# Tuning a minibinder against Salmonella YiiY

The target is protein YiiY from Salmonella enterica I.

Target sequence: MSPGNRVFVLETGNGYSTYKPYFRATWTLNESWWVGARYRFEYVRRSSDIRDDDTINRMDVWAGYKWNNFDWTIEGIYKKADKYDLYDGGKDNYEYNFRTAYIIDQWSPFVEVGNVSVNSNSDERQTRFRVGIGYTF

Starting binder: QPDHYTIEITIYLSTDFYFPDDPNNKTITITFKLSVVIRVYDPNGNIVDSKKVTHSVRITFHDDGSVTVDVSDDDDDDDDDN

A model of the two together, with the target as the first chain:
Amino acid sequence: MSPGNRVFVLETGNGYSTYKPYFRATWTLNESWWVGARYRFEYVRRSSDIRDDDTINRMDVWAGYKWNNFDWTIEGIYKKADKYDLYDGGKDNYEYNFRTAYIIDQWSPFVEVGNVSVNSNSDERQTRFRVGIGYTF
Amino acid sequence: QPDHYTIEITIYLSTDFYFPDDPNNKTITITFKLSVVIRVYDPNGNIVDSKKVTHSVRITFHDDGSVTVDVSDDDDDDDDDN
Repeated sequence: MSPGNRVFVLETGNGYSTYKPYFRATWTLNESWWVGARYRFEYVRRSSDIRDDDTINRMDVWAGYKWNNFDWTIEGIYKKADKYDLYDGGKDNYEYNFRTAYIIDQWSPFVEVGNVSVNSNSDERQTRFRVGIGYTF
Repeated sequence: QPDHYTIEITIYLSTDFYFPDDPNNKTITITFKLSVVIRVYDPNGNIVDSKKVTHSVRITFHDDGSVTVDVSDDDDDDDDDN
């Protein structure tokens, strides 16, 4: 077995009025390939007199390929809310993304293309094209 | 030496362009994002704390020629380490 590193993370993401505990597993298959999955439970506190608390179950999956300074990643996301429509869909929604990043010293330019929902009032899909850059001090 | 911690700061700038898949929907949306990620490492190189702050501006160009601008300051810490 190449070091087949299996990293397990149990942590929480936080937002205003939300708690987001998650469990993530990442499996480095070899020098080039990795796969990962995360389950996240989101607890949304009541935001108005009309709305009650809600919960969202979210699943993320990744597969990645590294070659020289390039990272390629595919990502799939599924979310399902218990009570109210999601911001970006009905009570459930999905998206999928493909990202290419180049890492050189402190810089990390990247591009991504994805397919996402238009909004909660529509079954329409849209293509998202993302370009960005990271800099690490 | 065993008690020094390090701080790593990464700044992300990105722009999103959204194009509805329905060819009859001519709405175009652009989002600008600025994210700052702070990570704290212990002397052994393990992450012991992290925080992300994101600010974004969304501009929507509608079919009728009108333009809306939405500013979001909802910090969402679902930043992944990938």

All structures and binding outcomes here are computed predictions, not laboratory measurements.

## Trial 1: N25D and K33E

Problem: Binder loop residue Asn25 hydrogen-bonds to target Glu124, and second-strand Lys33 lies near target Arg130. How does N25D with K33E rank against the starting baseline?

Solution: Level in predicted binding, so the baseline stays. Glu33 forms a salt bridge with target Arg130, while Asp25 puts negative charge beside target Glu124. The effects may cancel.

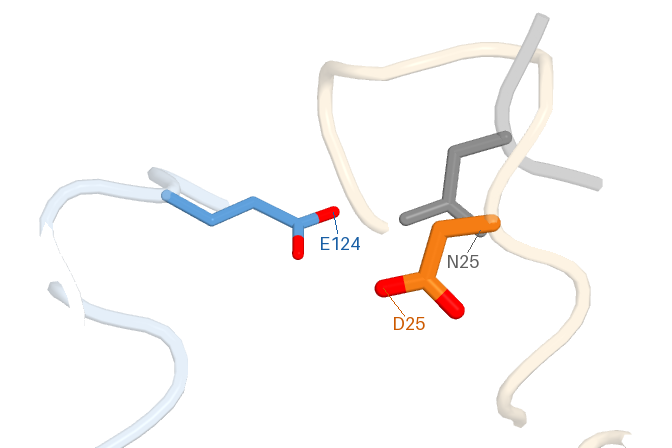
N25D beside target Glu124, with the old side chain gray, the new one orange and the target blue. These views use one predicted model apiece and draw its polar contacts as dashes; only those that persist from model to model count as bonds in the text.

## Trial 2: F19S and D80E

Problem: Binder Phe19, in the first strand, pairs backbones with target Thr127. In the binder's tail, Asp80 salt-bridges to target Arg38 near target Asp60. Do F19S and D80E improve affinity?

Solution: No, predicted affinity is about equal. Ser19 keeps the pairing, which apparently needs no aromatic ring, and Glu80 bridges to target Arg40 instead.

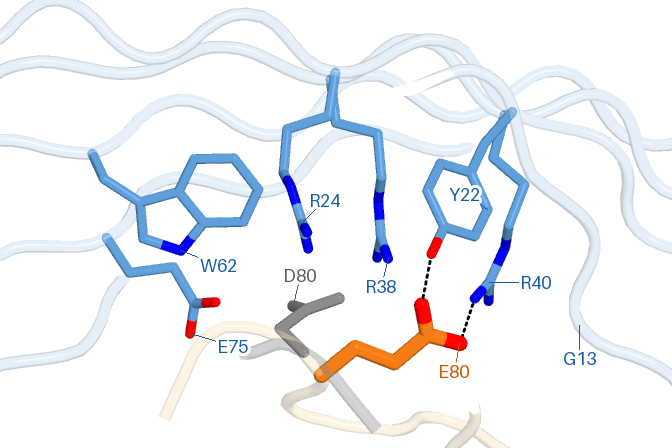
D80E with target residues including Arg38 and Arg40.

## Trial 3: F17L and D78T

Problem: Binder Phe17 pairs backbones with target Phe129, while tail residue Asp78 grazes target Arg38 and Arg58. Does F17L with D78T outperform the baseline?

Solution: No, they are predicted to perform alike. Leu17 preserves the pairing and Thr78 finds no lasting partner, so probably little is lost.

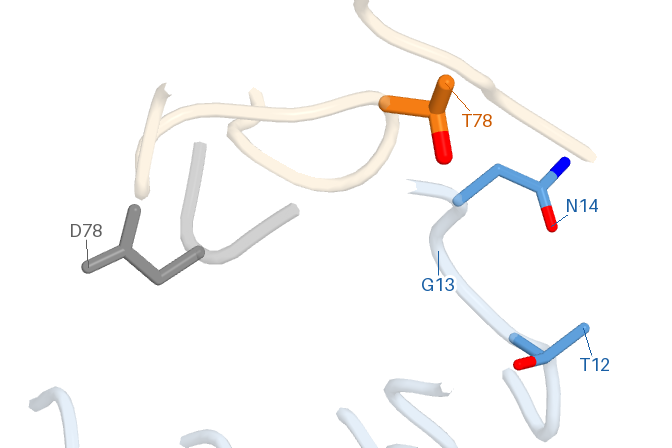
D78T near target Thr12, Gly13 and Asn14, with the old binder overlaid on the new pose.

## Trial 4: L13M and Y18K

Problem: In the binder's first strand, Leu13 pairs backbones with target Ile133, and Tyr18 rests against target Val116, Gln126 and Arg128. Do L13M and Y18K make the binder stickier?

Solution: No, it is predicted to be far less sticky. The binder docks differently, with Met13 pairing with target Val131 and Lys18 touching target Glu124 and Gln126. Losing the tyrosine ring may let the strand slip, though neither swap is tested alone.

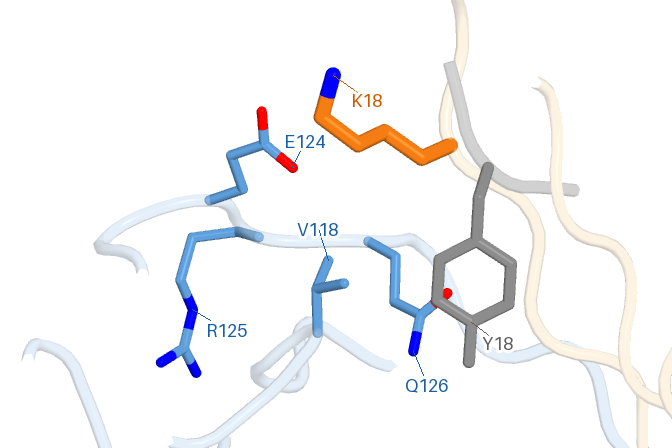
Y18K near target Glu124 and Gln126, overlaid in the new pose.

## Trial 5: T15W and N82V

Problem: Binder Thr15 pairs backbones with target Val131, and the terminal Asn82 brushes target Arg99. Is binding worse or better with T15W and N82V?

Solution: Neither; modelled binding is essentially unchanged. Trp15 keeps the backbone bond, and Val82 settles against target Arg24 and Trp62. Contacts at a presumably mobile chain end may be worth little.

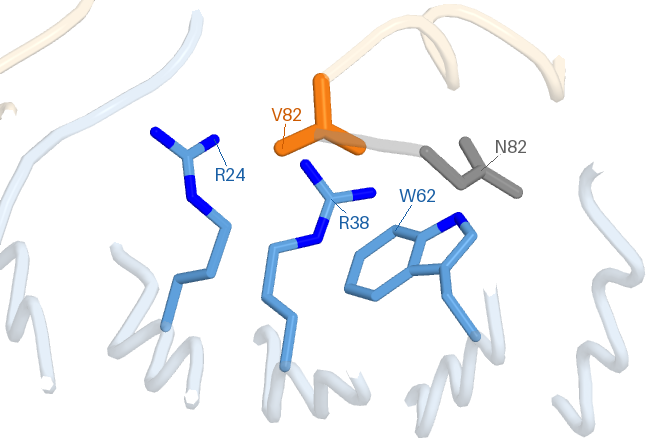
N82V with target Arg24, Arg38 and Trp62, overlaid in the new pose.

## Trial 6: I9D and F17K

Problem: Binder Ile9 lies against target Phe137 and bonds to its backbone, while binder Phe17 pairs with target Phe129. Are I9D and F17K predicted to be an improvement?

Solution: No, a large step backward. The variant cannot be placed reliably, so its contacts are unknown. Charges may be unwelcome beside these nonpolar target rings.

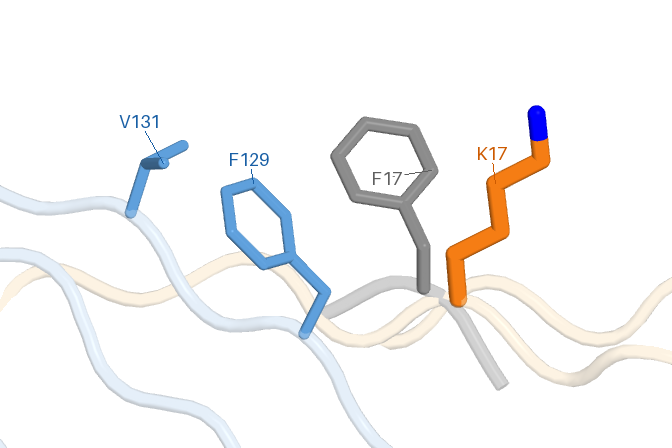
F17K near target Phe129 and Val131, with the variant laid onto the earlier pose.

## Trial 7: Y18K and D77L

Problem: Binder Tyr18 contacts target Val116, Gln126 and Arg128, and tail residue Asp77 skims target Thr12 through Asn14. Where does Y18K with D77L rank?

Solution: Below the baseline in predicted binding. In a different pose, Lys18 salt-bridges to target Glu124 and Leu77 grazes target Tyr16. Both Y18K variants move and fare worse, suggesting that the tyrosine anchors the strand.

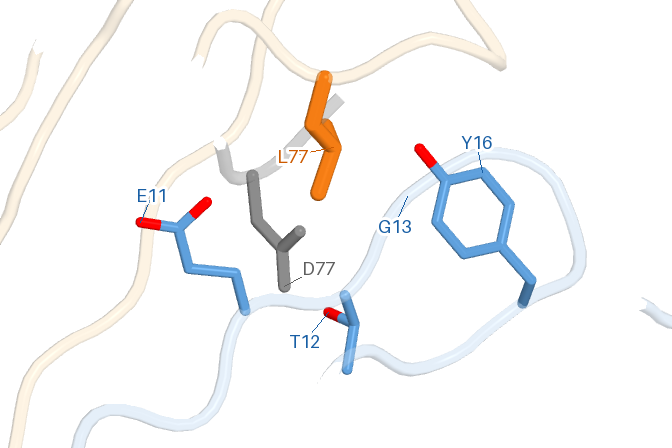
D77L near target Thr12 and Tyr16, overlaid in the new pose.

## Trial 8: F19I and D77R

Problem: Binder Phe19 pairs with target Thr127, and binder Asp77 hardly reaches target Thr12 through Asn14. Do F19I and D77R give better affinity?

Solution: No, computed affinity is similar, although the pose shifts. Ile19 retains the backbone bond, and Arg77 meets target Glu95, Asn119 and Ser120, probably too lightly to matter.

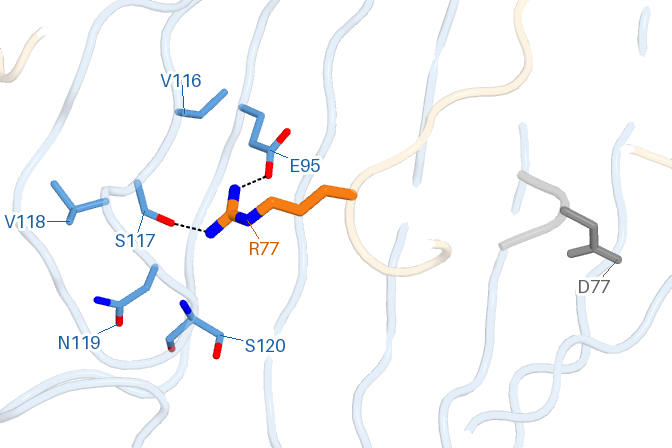
D77R near target Glu95, Asn119 and Ser120, overlaid in the new pose.

## Trial 9: D22E and D78M

Problem: Binder loop residue Asp22 sits near the target's likewise negative Glu124, and binder Asp78 brushes target Arg38 and Arg58. Does D22E with D78M beat the baseline?

Solution: No, their predicted performance is alike. Glu22 leans on target Glu124, Met78 has no stable contact, and binder Phe19 now touches target Phe129. The longer acid presumably leaves the repulsion unresolved.

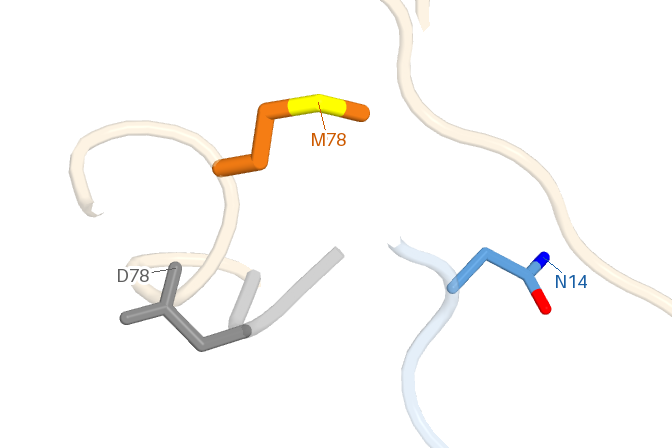
D78M with target Asn14, overlaid in the new pose.

## Trial 10: E8W and I9T

Problem: Early in the binder's first strand, Glu8 touches target Thr136, and Ile9 touches and pairs with target Phe137. Do E8W and I9T make the binder stickier?

Solution: Yes, it is predicted to be stickier and becomes the baseline. Trp8 covers target Thr136 and Phe137, while Thr9 keeps isoleucine's contacts. The broad indole ring plausibly adds packing, but the swaps are not tested separately.

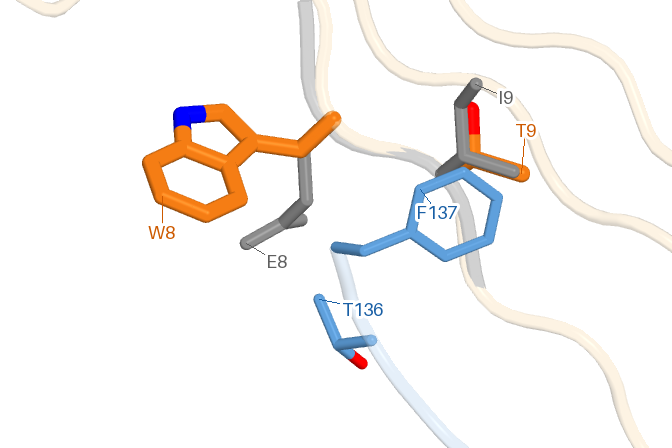
E8W and I9T with target Thr136 and Phe137, overlaid in the new pose.

## Trial 11: D16E and F19G

Problem: Binder Asp16 lies against target Arg128 and Arg130, salt-bridging to the latter, and binder Phe19 pairs with target Thr127. Is binding worse or better with D16E and F19G?

Solution: Predicted binding is worse. Both positions keep these contacts and binder Phe17 gains packing against target Phe129, but binder Asp21 lets go of target Arg125. Since serine and isoleucine are tolerated at position 19, glycine's flexibility may be loosening the adjoining loop, though Glu16 could contribute.

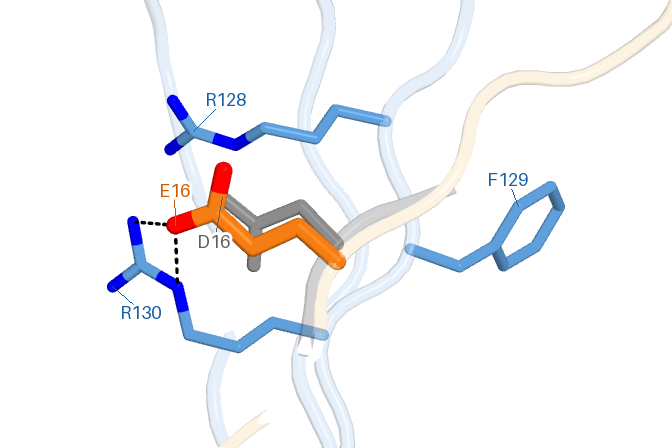
D16E with target Arg128, Phe129 and Arg130.

## Trial 12: S14I and K51R

Problem: Binder Ser14 touches target Arg130, and third-strand Lys51 hydrogen-bonds to the backbone of target Thr12. Are S14I and K51R predicted to improve on the baseline?

Solution: Yes, and this becomes the new baseline. The pose shifts, with Ile14 reaching target Phe110 as well as Arg130, and Arg51 resting on target Asn14. Binder Asp21 gains contacts with target Gln126 and Thr127, while binder Ser50 loses its bond to target Arg24. Added nonpolar packing may help, but either swap could be responsible.

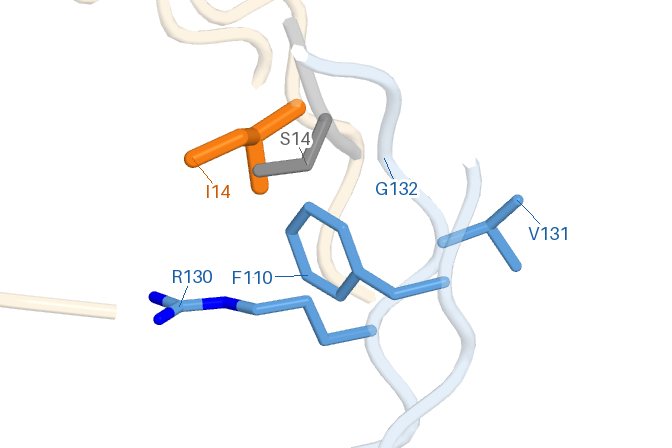
S14I with target residues including Phe110 and Arg130.

## Trial 13: V53G and D79E

Problem: Val53, in the binder's third strand, rests on target Tyr16, and tail residue Asp79 grazes target Arg40 and Arg58. How does V53G with D79E rank?

Solution: Level with the baseline in predicted binding. Gly53 only brushes target Tyr16, as Glu79 does target Arg130. A new backbone bond between binder Lys52 and target Asn14 may offset the lost packing.

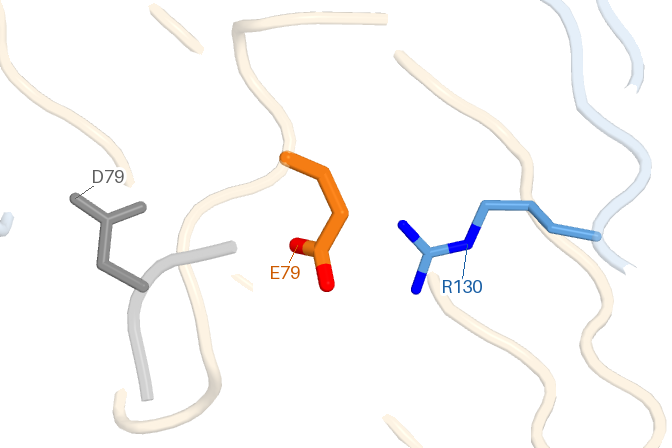
D79E with target Arg130, overlaid in the new pose.

## Trial 14: T9E and F17L

Problem: Binder Thr9 touches and pairs with target Phe137, and binder Phe17 pairs with target Phe129. Do T9E and F17L raise affinity?

Solution: No, predicted affinity is poorer. These contacts persist, though binder Ser50 loses its backbone bond to target Asn14. Because F17L is tolerated in trial 3, the likelier cause is Glu9's charge beside a nonpolar ring.

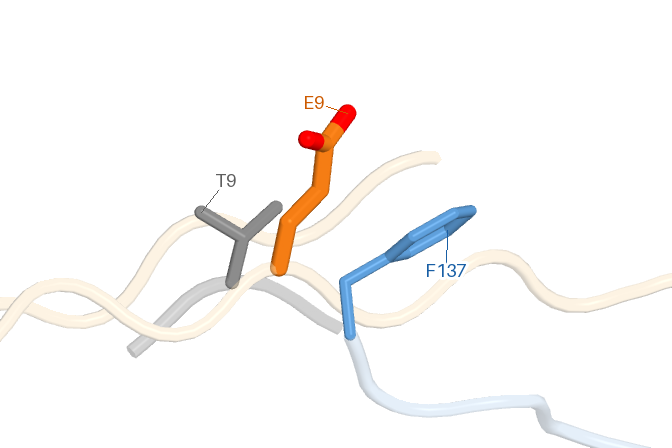
T9E beside target Phe137.

## Trial 15: F17V and D22N

Problem: Binder Phe17 pairs with target Phe129, and binder Asp22 faces the like charge of target Glu124. Does F17V with D22N outperform the baseline?

Solution: No, they are expected to bind alike. Val17 maintains the pairing, and Asn22 touches and hydrogen-bonds to target Glu124. Relieving this repulsion may bring little, or the valine may offset it.

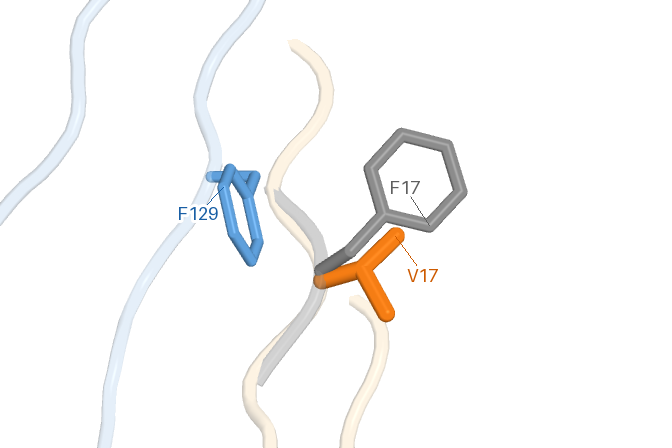
F17V beside target Phe129.

## Trial 16: D16N and V53P

Problem: Binder Asp16 salt-bridges to target Arg130, and binder Val53 contacts target Tyr16. Is binding worse or better with D16N and V53P?

Solution: Modelled binding is worse. Asn16 trades the salt bridge for a hydrogen bond, and Pro53 makes no lasting contact. Binder Asn46 and Ile47 lose their bonds to target Leu10, and Ile47 also to target Thr12. Proline may distort the third strand, and the missing charge may matter too.

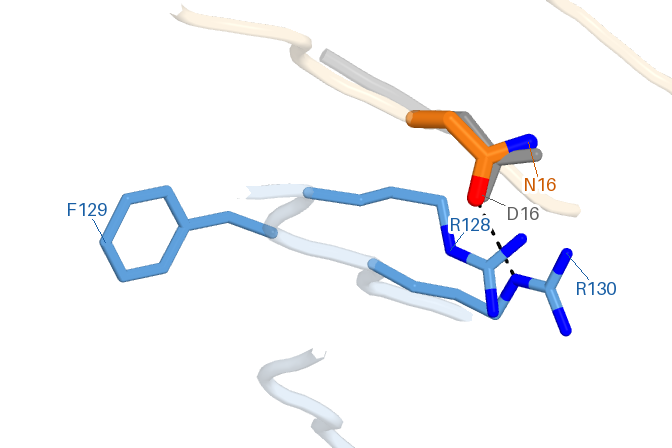
D16N with target Arg128, Phe129 and Arg130.

## What this target wants

The best design carries E8W, I9T, S14I and K51R, and is predicted to bind far better than the starting binder.

Final binder: QPDHYTIWTTIYLITDFYFPDDPNNKTITITFKLSVVIRVYDPNGNIVDSRKVTHSVRITFHDDGSVTVDVSDDDDDDDDDN

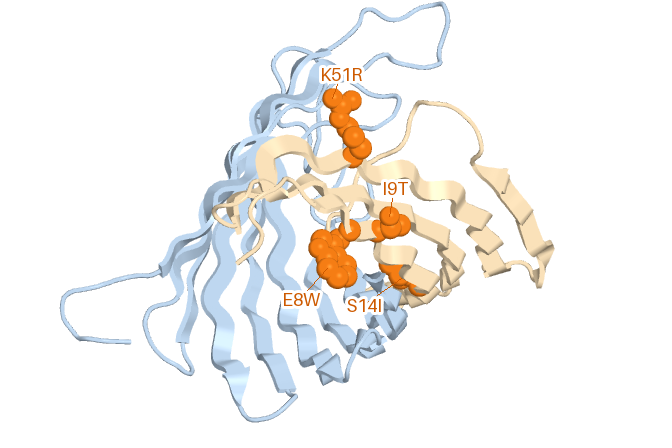
The final complex, with the target pale blue, the binder pale orange and the changed side chains as orange spheres.

The predictions favor a binder whose first strand, at alternating positions 9 to 19, pairs backbones with the target from Phe137 to Thr127. The binder's third strand, at positions 47 to 52, adds backbone bonds along target Leu10 to Tyr16.

The favored binder side chains are an aromatic Trp8 against target Phe137, an uncharged residue at 9, a nonpolar Ile14 against target Phe110, an acidic Asp16 for target Arg130, and Tyr18 across target Val116, Gln126 and Arg128. Position 17 accepts several nonpolar residues, and the tail tolerates varied swaps.

The predictions argue against acids at binder position 9, lysine at 17 or 18, glycine at 19 and proline at 53. Because the swaps come in pairs, each of these preferences remains an inference.